Reading mutations in an antibody Fv against a DUF3225 protein

The starting design was an antibody Fv modelled against a DUF3225 domain-containing protein from Paracoccaceae. Every structure and outcome here came from a computer's prediction of the interface, and none was measured in a laboratory.

Target sequence: MDGFDADAVAAEIGAAFEAYERALGANDIEALAGFFWDDPRSTRLGPEGGFYGHAQITAFRRARDVSDTARELFETRIVALTPDLGTATTEYRRLASGRRGAQSQVWMRRPEGWRIVSAHVSLQP

Starting design: VH: EVKLDETGGGLVQPGRPMKLSCVASGFEFLFIYINWVRQSPEKGLEWVAQIGTNFESSETYYSDSVKGRFTISRDDSKSSVYLQMNNLRAEDMGIYYCTSTYGNNIYWGQGTLVTVSA VL: DVVMTQTPLSLPVSLGDQASISCRSSQSLQIYEGIYALHWYLQKPGQSPKLLIYKGSNRLSGVPDRFSGSGSGTDFTLKISRVEAEDLGVYFCSQSYKIPYTFGGGTKLEIK

Here is the predicted structure of the unmutated complex.
């Protein structure tokens, strides 16, 4: 595993993460669903509970209220673990309500591009 | 097919209460917020209140003009949201709509008329 | 609160004219580069408002391409390239950037 450029891989994950955040702000449902790994093992956990597999994650994206999903980020950390795997973690504040939360994502390089394989989102009271 | 239906409007004297209902259909109700927006000739469109999902503690928000007098609530088992309006004033008069998002659209009900007259 | 200022209040037109409606916000509505929490509605007589344009410039599915939204930051414009009879009514802009959500005062598009 020696010799991979962790800074370069982290930059790639960071670009994908930024594209995801842009899609969230635009509520581009096809793009948002497309960032998730199209596999039954994909997971997204959050205040609503767990969504398991790409089909459930996509259905959730279509169903959820988006009036307060735009957010500003802080303490964003991108960590490259292998040439094909890393994490993106962030804290956030929702723009409309001001409510705060946090998010962790596991990103994997796939032939079709970087994909989220597991995500967990929290929202503070 | 998503749909929002308001009921409960009518004529009310100043200082008296009124309760509006909003029934949502075709939504996955557990995952949506409901807003109330009112419209009058004098003030145009005004956002009134919002209630979030039970997953997010059913957080409520109110415009300053109605804080302390209006209460928004939801009953997930009936796919319904309510607006309890206490101590109604002439400036509360108008058509009341409930609204919610689905995809990139923002849906509005047909509205229910609230008339405040002595 | 974000104040939304909409002009003109009344816009008399002939069918086939181009129409242009302006909306200005008291603060930036930018969510991300090129994405704004600014929306346009049409309310026809006796009906509730219907969304036309969301997030600055995005036409809702089914809205004719003669409608376009543009602008950035605090200044936004709705254009109708050729006004048709079904376009008549009152147009509103709104912001969803921050609670309380607020609306422009409306522009009545009507026949001369």
């Amino acid at each position: 595993m020696d010799g991979f450029d962790a800074d370069a891989v982290a930059a790639e994950i960071g670009a994908a993460f930024e594209a995801y955040e842009r899609a969230l702000g635009a509520n581009d449902i096809e793009a948002l669903a497309g960032f998730f790994w199209d596999d039954p093992r994909s997971t997204r956990l959050g205040p609503e509970g767990g969504f398991y597999g790409h089909a459930q994650i996509t259905a959730f994206r279509r169903a959820r209220d988006v009036s307060d999903t735009a957010r500003e980020l802080f303490e964003t950390r991108i960590v490259a673990l292998t040439p094909d795997l890393g994490t993106a973690t962030t804290e956030y504040r929702r723009l409309a309500s001001g409510r705060r939360g946090a998010q962790s994502q596991v990103w994997m390089r796939r032939p079709e591009g970087w994909r989220i394989v597991s995500a967990h989102v929290s929202l503070q009271p | 097919e998503v749909k929002l239906d308001e009921t409960g409007g009518g004529l009310v004297q100043p200082g008296r209460p009124m309760k509006l209902s909003c029934v949502a259909s075709g939504f996955e109700f557990l995952f949506i917020y409901i807003n109330w927006v009112r419209q009058s000739p004098e003030k145009g469109l005004e956002w009134v209140a919002q209630i979030g999902t039970n997953f997010e503690s059913s957080e409520t928000y109110y415009s300053d003009s109605v804080k302390g007098r209006f209460t928004i609530s939801r009953d997930d088992s009936k796919s319904s949201v309510y607006l309890q309006m206490n101590n109604l004033r002439a400036e509360d008069m108008g058509i009341y709509y409930c609204t919610s998002t689905y995809g990139n659209n923002i849906y509005w009900g047909q509205g229910t008329l609230v008339t405040v007259s002595a | 609160d974000v104040v939304m200022t909409q002009t003109p209040l009344s816009l008399p037109v002939s069918l086939g004219d181009q129409a242009s409606i302006s909306c200005r916000s008291s603060q930036s509505l930018q969510i991300y580069e090129g994405i704004y929490a600014l929306h346009w509605y049409l309310q026809k007589p006796g009906q509730s408002p219907k969304l036309l344009i969301y997030k600055g410039s995005n036409r809702l599915s089914g809205v004719p391409d003669r409608f376009s939204g543009s602008g950035s930051g605090t200044d936004f414009t709705l254009k109708i390239s050729r006004v048709e009879a079904e376009d008549l009514g009152v147009y509103f802009c709104s912001q969803s950037y921050k609670i309380p959500y607020t609306f422009g005062g409306g522009t009545k598009l009507e026949i001369k």

Residues are numbered sequentially along each chain, with the binder's marked heavy or light. Heavy F31 lay against target E48, F51, F60 and A63, and its backbone hydrogen-bonded to that of target D65. Heavy Y33 bonded to target D65 and R94, while heavy E56 formed a salt bridge with that same arginine. Light Y32, E33, I35 and K55 covered the target's helical E21, R22, G25 and A26, and light Y97 and I99 paired their backbones with that of target A96.

Trial 1 combined light Y32L, I35V and Y101S, and ranked level with the start, which remained the running best. The leucine kept the tyrosine's packing on target R22 and G25 but lost E21, the valine reached only target A26, and the serine let go of target A96. These contacts appeared to be dispensable.

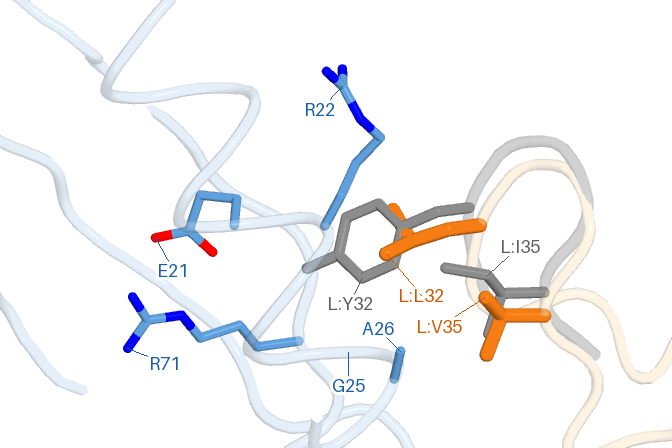
Light Y32L and I35V near target E21, R22, G25 and A26, with old side chains gray, new ones orange and target residues blue. Only one of the repeated predictions is pictured each time, with dashes for its possible hydrogen bonds; the text follows the consensus of the predictions, so the two can differ.

Trial 2, with heavy G103R and light I31V and Y32F, scored far below the start. The glycine had made a backbone hydrogen bond to target N27, the isoleucine had rested on target A70 and L95, and the tyrosine had bonded to target E21. The variant could not be placed reliably. Arginine may have crowded a spot suited to glycine, though it was never tried alone.

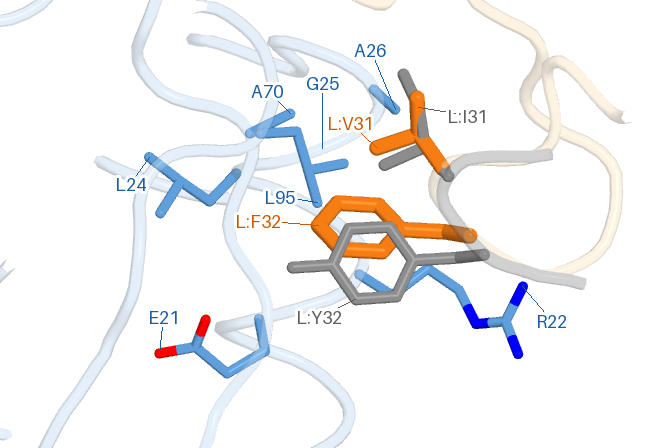
Light Y32F and I31V laid onto the earlier pose, near target E21, R22, A70 and L95.

In trial 3, heavy F31L and F55Y gave a much lower predicted affinity. Heavy F31 had met the patch around target F51, and heavy F55 had leaned on target P47 and E48. No dependable pose emerged to show new contacts. Leucine lacks the broad, flat face of a ring and might have covered the patch poorly, but the added hydroxyl was also a suspect.

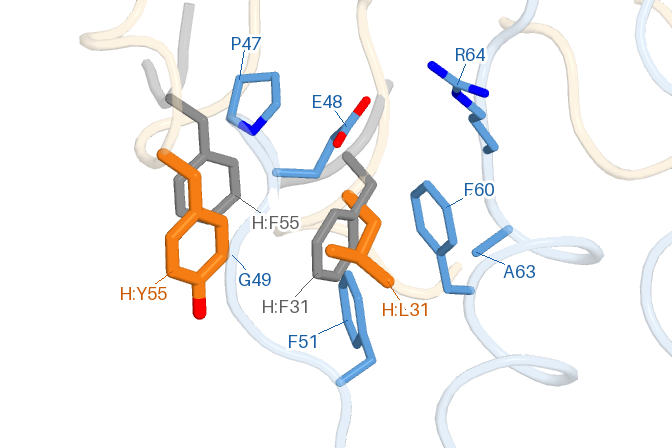
Heavy F31L and F55Y with target P47, E48, F51, F60 and A63.

Trial 4 joined heavy F31L and Y102D with light Y32F, and ranked far worse. Heavy Y102 had only grazed target R62, so it had little direct contact to lose, and the new binding mode was uncertain. The leucine and phenylalanine had each appeared in an earlier large drop, which left the cause unresolved.

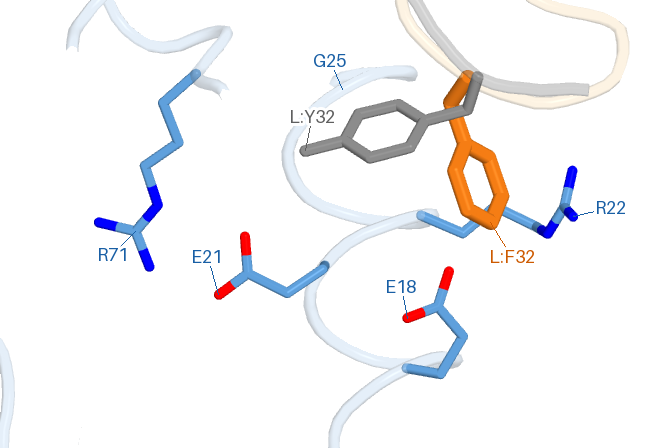
Light Y32F laid onto the earlier pose, near target E21, R22 and G25.

Heavy F31Y and T101V with light I35N made up trial 5, which scored far below the running best. The prediction settled on no trustworthy arrangement. Tyrosine may have pushed a hydroxyl into the largely nonpolar patch around target F51, while asparagine put a polar group where isoleucine had met target R22 and A26. Heavy T101 had merely brushed target D65, V66 and S67.

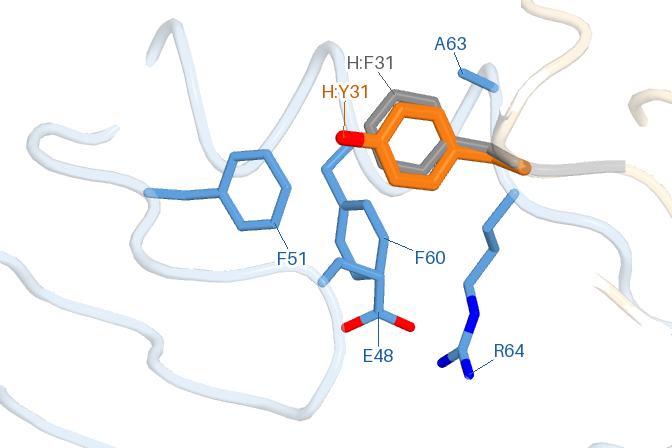
Heavy F31Y laid onto the earlier pose, among target E48, F51, F60 and A63.

Trial 6 introduced heavy Y33F and F55Y with light Y101I, and predicted affinity was far lower. Heavy F33 still held target D65 and now touched D68, but without a hydroxyl it lost the hydrogen bond to target R94. Heavy Y55 packed as before. Light I101 lost steady contact with target A96, as did the backbone bond from light Y97, and heavy F31 left target E48. The missing hydrogen bonds offered a plausible explanation.

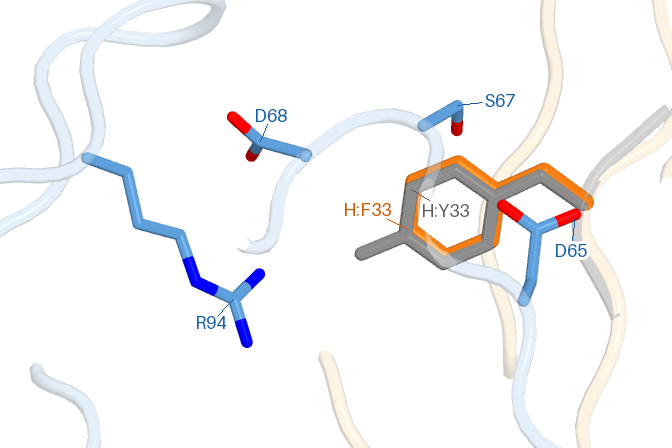
Heavy Y33F with target D65, S67, D68 and R94.

Trial 7 paired heavy T101Y with light I99Y and left the ranking about unchanged, so neither was kept. Heavy Y101 gained packing on target V66. Light Y99 stayed against target A96 and S97 but lost the backbone bond to A96. Elsewhere, packing grew around heavy Y33 while hydrogen bonds to target N27 and E21 disappeared, so gains and losses may have cancelled.

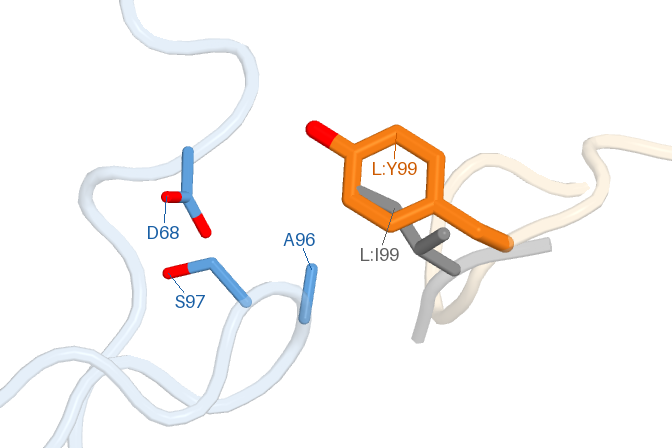
Light I99Y with target D68, A96 and S97.

With light S96R, K98R and Y101Q, trial 8 scored about the same as the start, which stayed the running best. Light R98 found a hydrogen bond to the backbone of target L95, light R96 remained on the fringe of the interface, and light Q101 lost the tyrosine's contact with target A96. Again, that contact seemed to matter little.

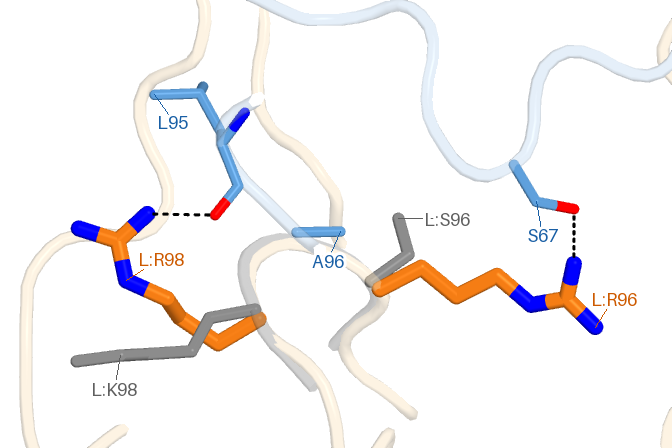
Light K98R and S96R with target S67, L95 and A96.

Trial 9 made light Y32H and E33P, ranked better and became the running best. Histidine preserved the hydrogen bond to the backbone of target E21 and the packing on E21 and R22, giving up G25. Proline retained the backbone bond to target R22. Since nothing was gained, the contacts did not explain the improvement. Proline restricts the backbone and may have steadied the loop, but either mutation could have been responsible.

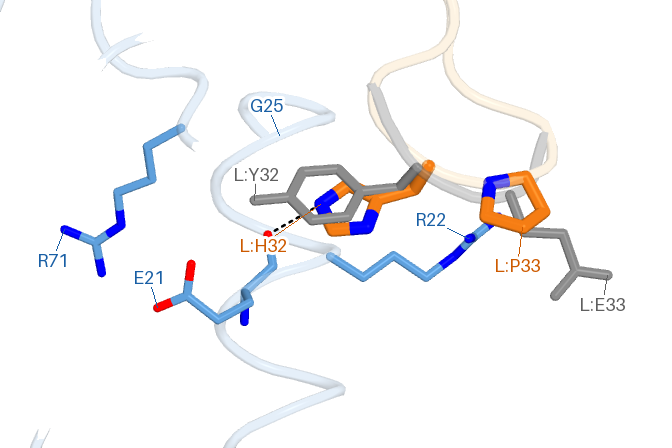
Light Y32H and E33P with target E21, R22, G25 and R71.

Trial 10 added heavy F55Y and light K55E to that design and scored far below it. The lysine had bonded to the backbone of target G25 and rested on A26, and the variant had no reliable placement. Glutamate cannot normally donate a hydrogen bond to a backbone carbonyl, which suggested one cause. Heavy F55Y, however, had also accompanied earlier large drops.

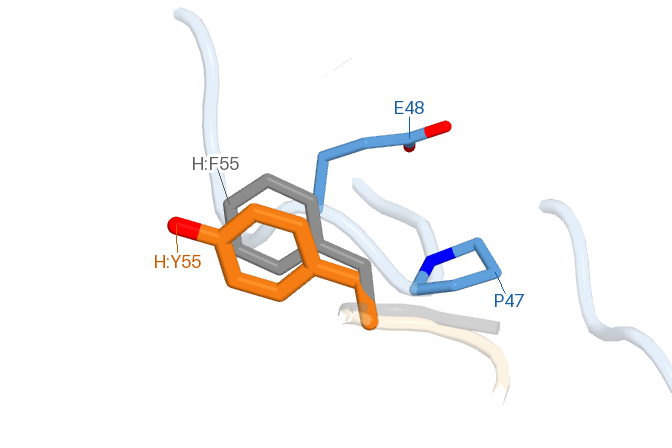
Heavy F55Y laid onto the earlier pose, beside target P47 and E48.

In trial 11, heavy I32F and Y102F with light S96G ranked far worse than the running best. Heavy F32 pressed on target A63 and D65, which isoleucine had hardly reached, while the other mutated residues stayed peripheral. Meanwhile heavy F31 lost target F51 and F60, and heavy E28 lost target A63. The new ring may have won its contacts by displacing more useful neighbours.

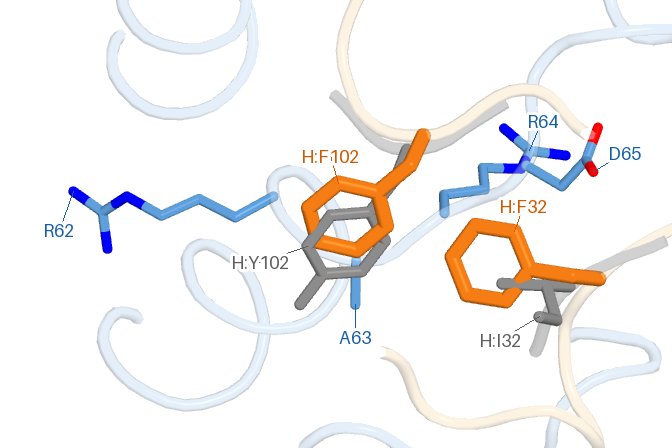
Heavy I32F and Y102F with target R62, A63, R64 and D65.

Light P33E and K98F, in trial 12, lowered predicted affinity. The restored glutamate made the same backbone bond to target R22, and phenylalanine only skimmed target L95 and A96, as lysine had. The contacts gave no clear reason. The result fitted a benefit from proline, although an exposed phenylalanine could also have carried a cost.

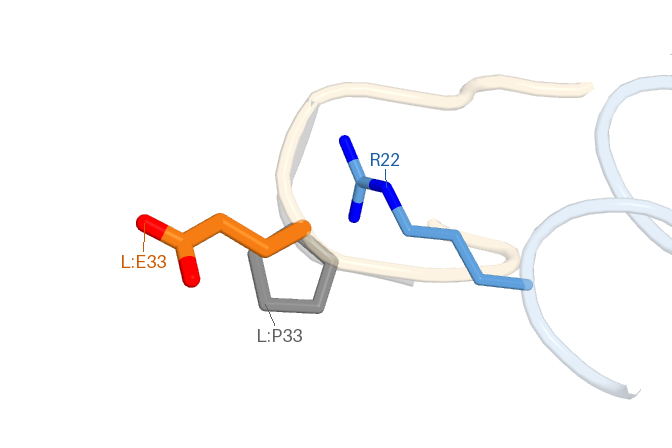
Light P33E beside target R22.

Trial 13 combined light S96L and Y101S and ranked much worse. The original serine had lain just within reach of target S67 and A96, and the tyrosine against A96, but the variant yielded no convincing pose. Light Y101S had been tolerated in trial 1, and the bulky light S96R in trial 8. Suspicion therefore fell on leucine's branched, nonpolar shape or on the combination, more than on size alone.

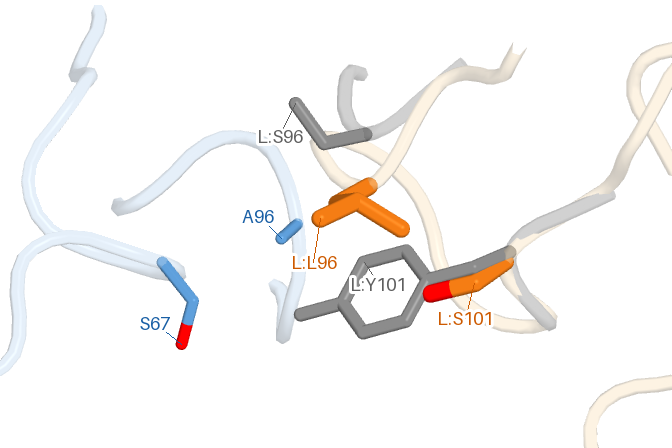
Light S96L and Y101S laid onto the earlier pose, near target S67 and A96.

Trial 14 brought together heavy F55G and Y102Q with light S96G, and scored above the running best, replacing it. Heavy G55 gave up the ring's packing on target P47 and E48, keeping only a faint touch on P47. Heavy Q102 and light G96 remained marginal, and heavy Y33 gained contact with target D68. The glycines may have let the loops settle, though no mutation was isolated. The presence of light S96G here suggested that the drop in trial 11 owed more to its heavy mutations.

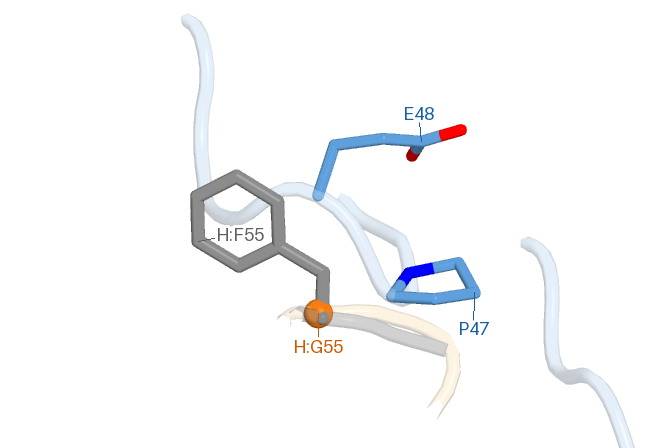
Heavy F55G beside target P47 and E48.

The design from trial 14 was the best overall, carrying light Y32H, E33P and S96G with heavy F55G and Y102Q. It ranked better than the start, and its interface was predicted with confidence.

Final design: VH: EVKLDETGGGLVQPGRPMKLSCVASGFEFLFIYINWVRQSPEKGLEWVAQIGTNGESSETYYSDSVKGRFTISRDDSKSSVYLQMNNLRAEDMGIYYCTSTQGNNIYWGQGTLVTVSA VL: DVVMTQTPLSLPVSLGDQASISCRSSQSLQIHPGIYALHWYLQKPGQSPKLLIYKGSNRLSGVPDRFSGSGSGTDFTLKISRVEAEDLGVYFCSQGYKIPYTFGGGTKLEIK

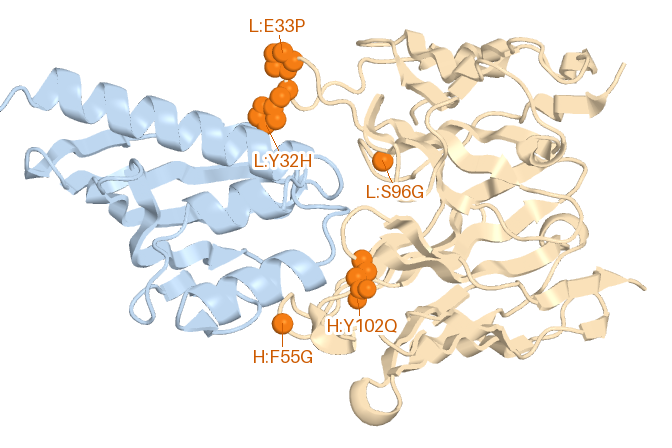
The whole final complex, with the target pale blue, the binder pale orange and side chains that differ from the start as orange spheres.

Against this target, the predictions favored keeping phenylalanine at heavy 31 against target F51 and A63, and tyrosine at heavy 33 to bond with target D65 and R94. The best design also retained the acidic heavy E56 at target R94, heavy G103 and N104 at target N27, light K55 as a donor to target G25, and the backbone pairing of light I99 with target A96. Histidine and proline at light 32 and 33 were favored together beside the target helix, as was the combination of glycines at heavy 55 and light 96 with glutamine at heavy 102.

The changes to avoid, each seen only alongside others, were leucine or tyrosine at heavy 31, phenylalanine at heavy 32, heavy 33 or light 32, tyrosine at heavy 55, arginine at heavy 103, glutamate at light 55 and leucine at light 96. Overall, the predictions favored preserving the central aromatic packing and hydrogen bonds while adjusting the loops around them, and added contact alone did not reliably raise a design's rank.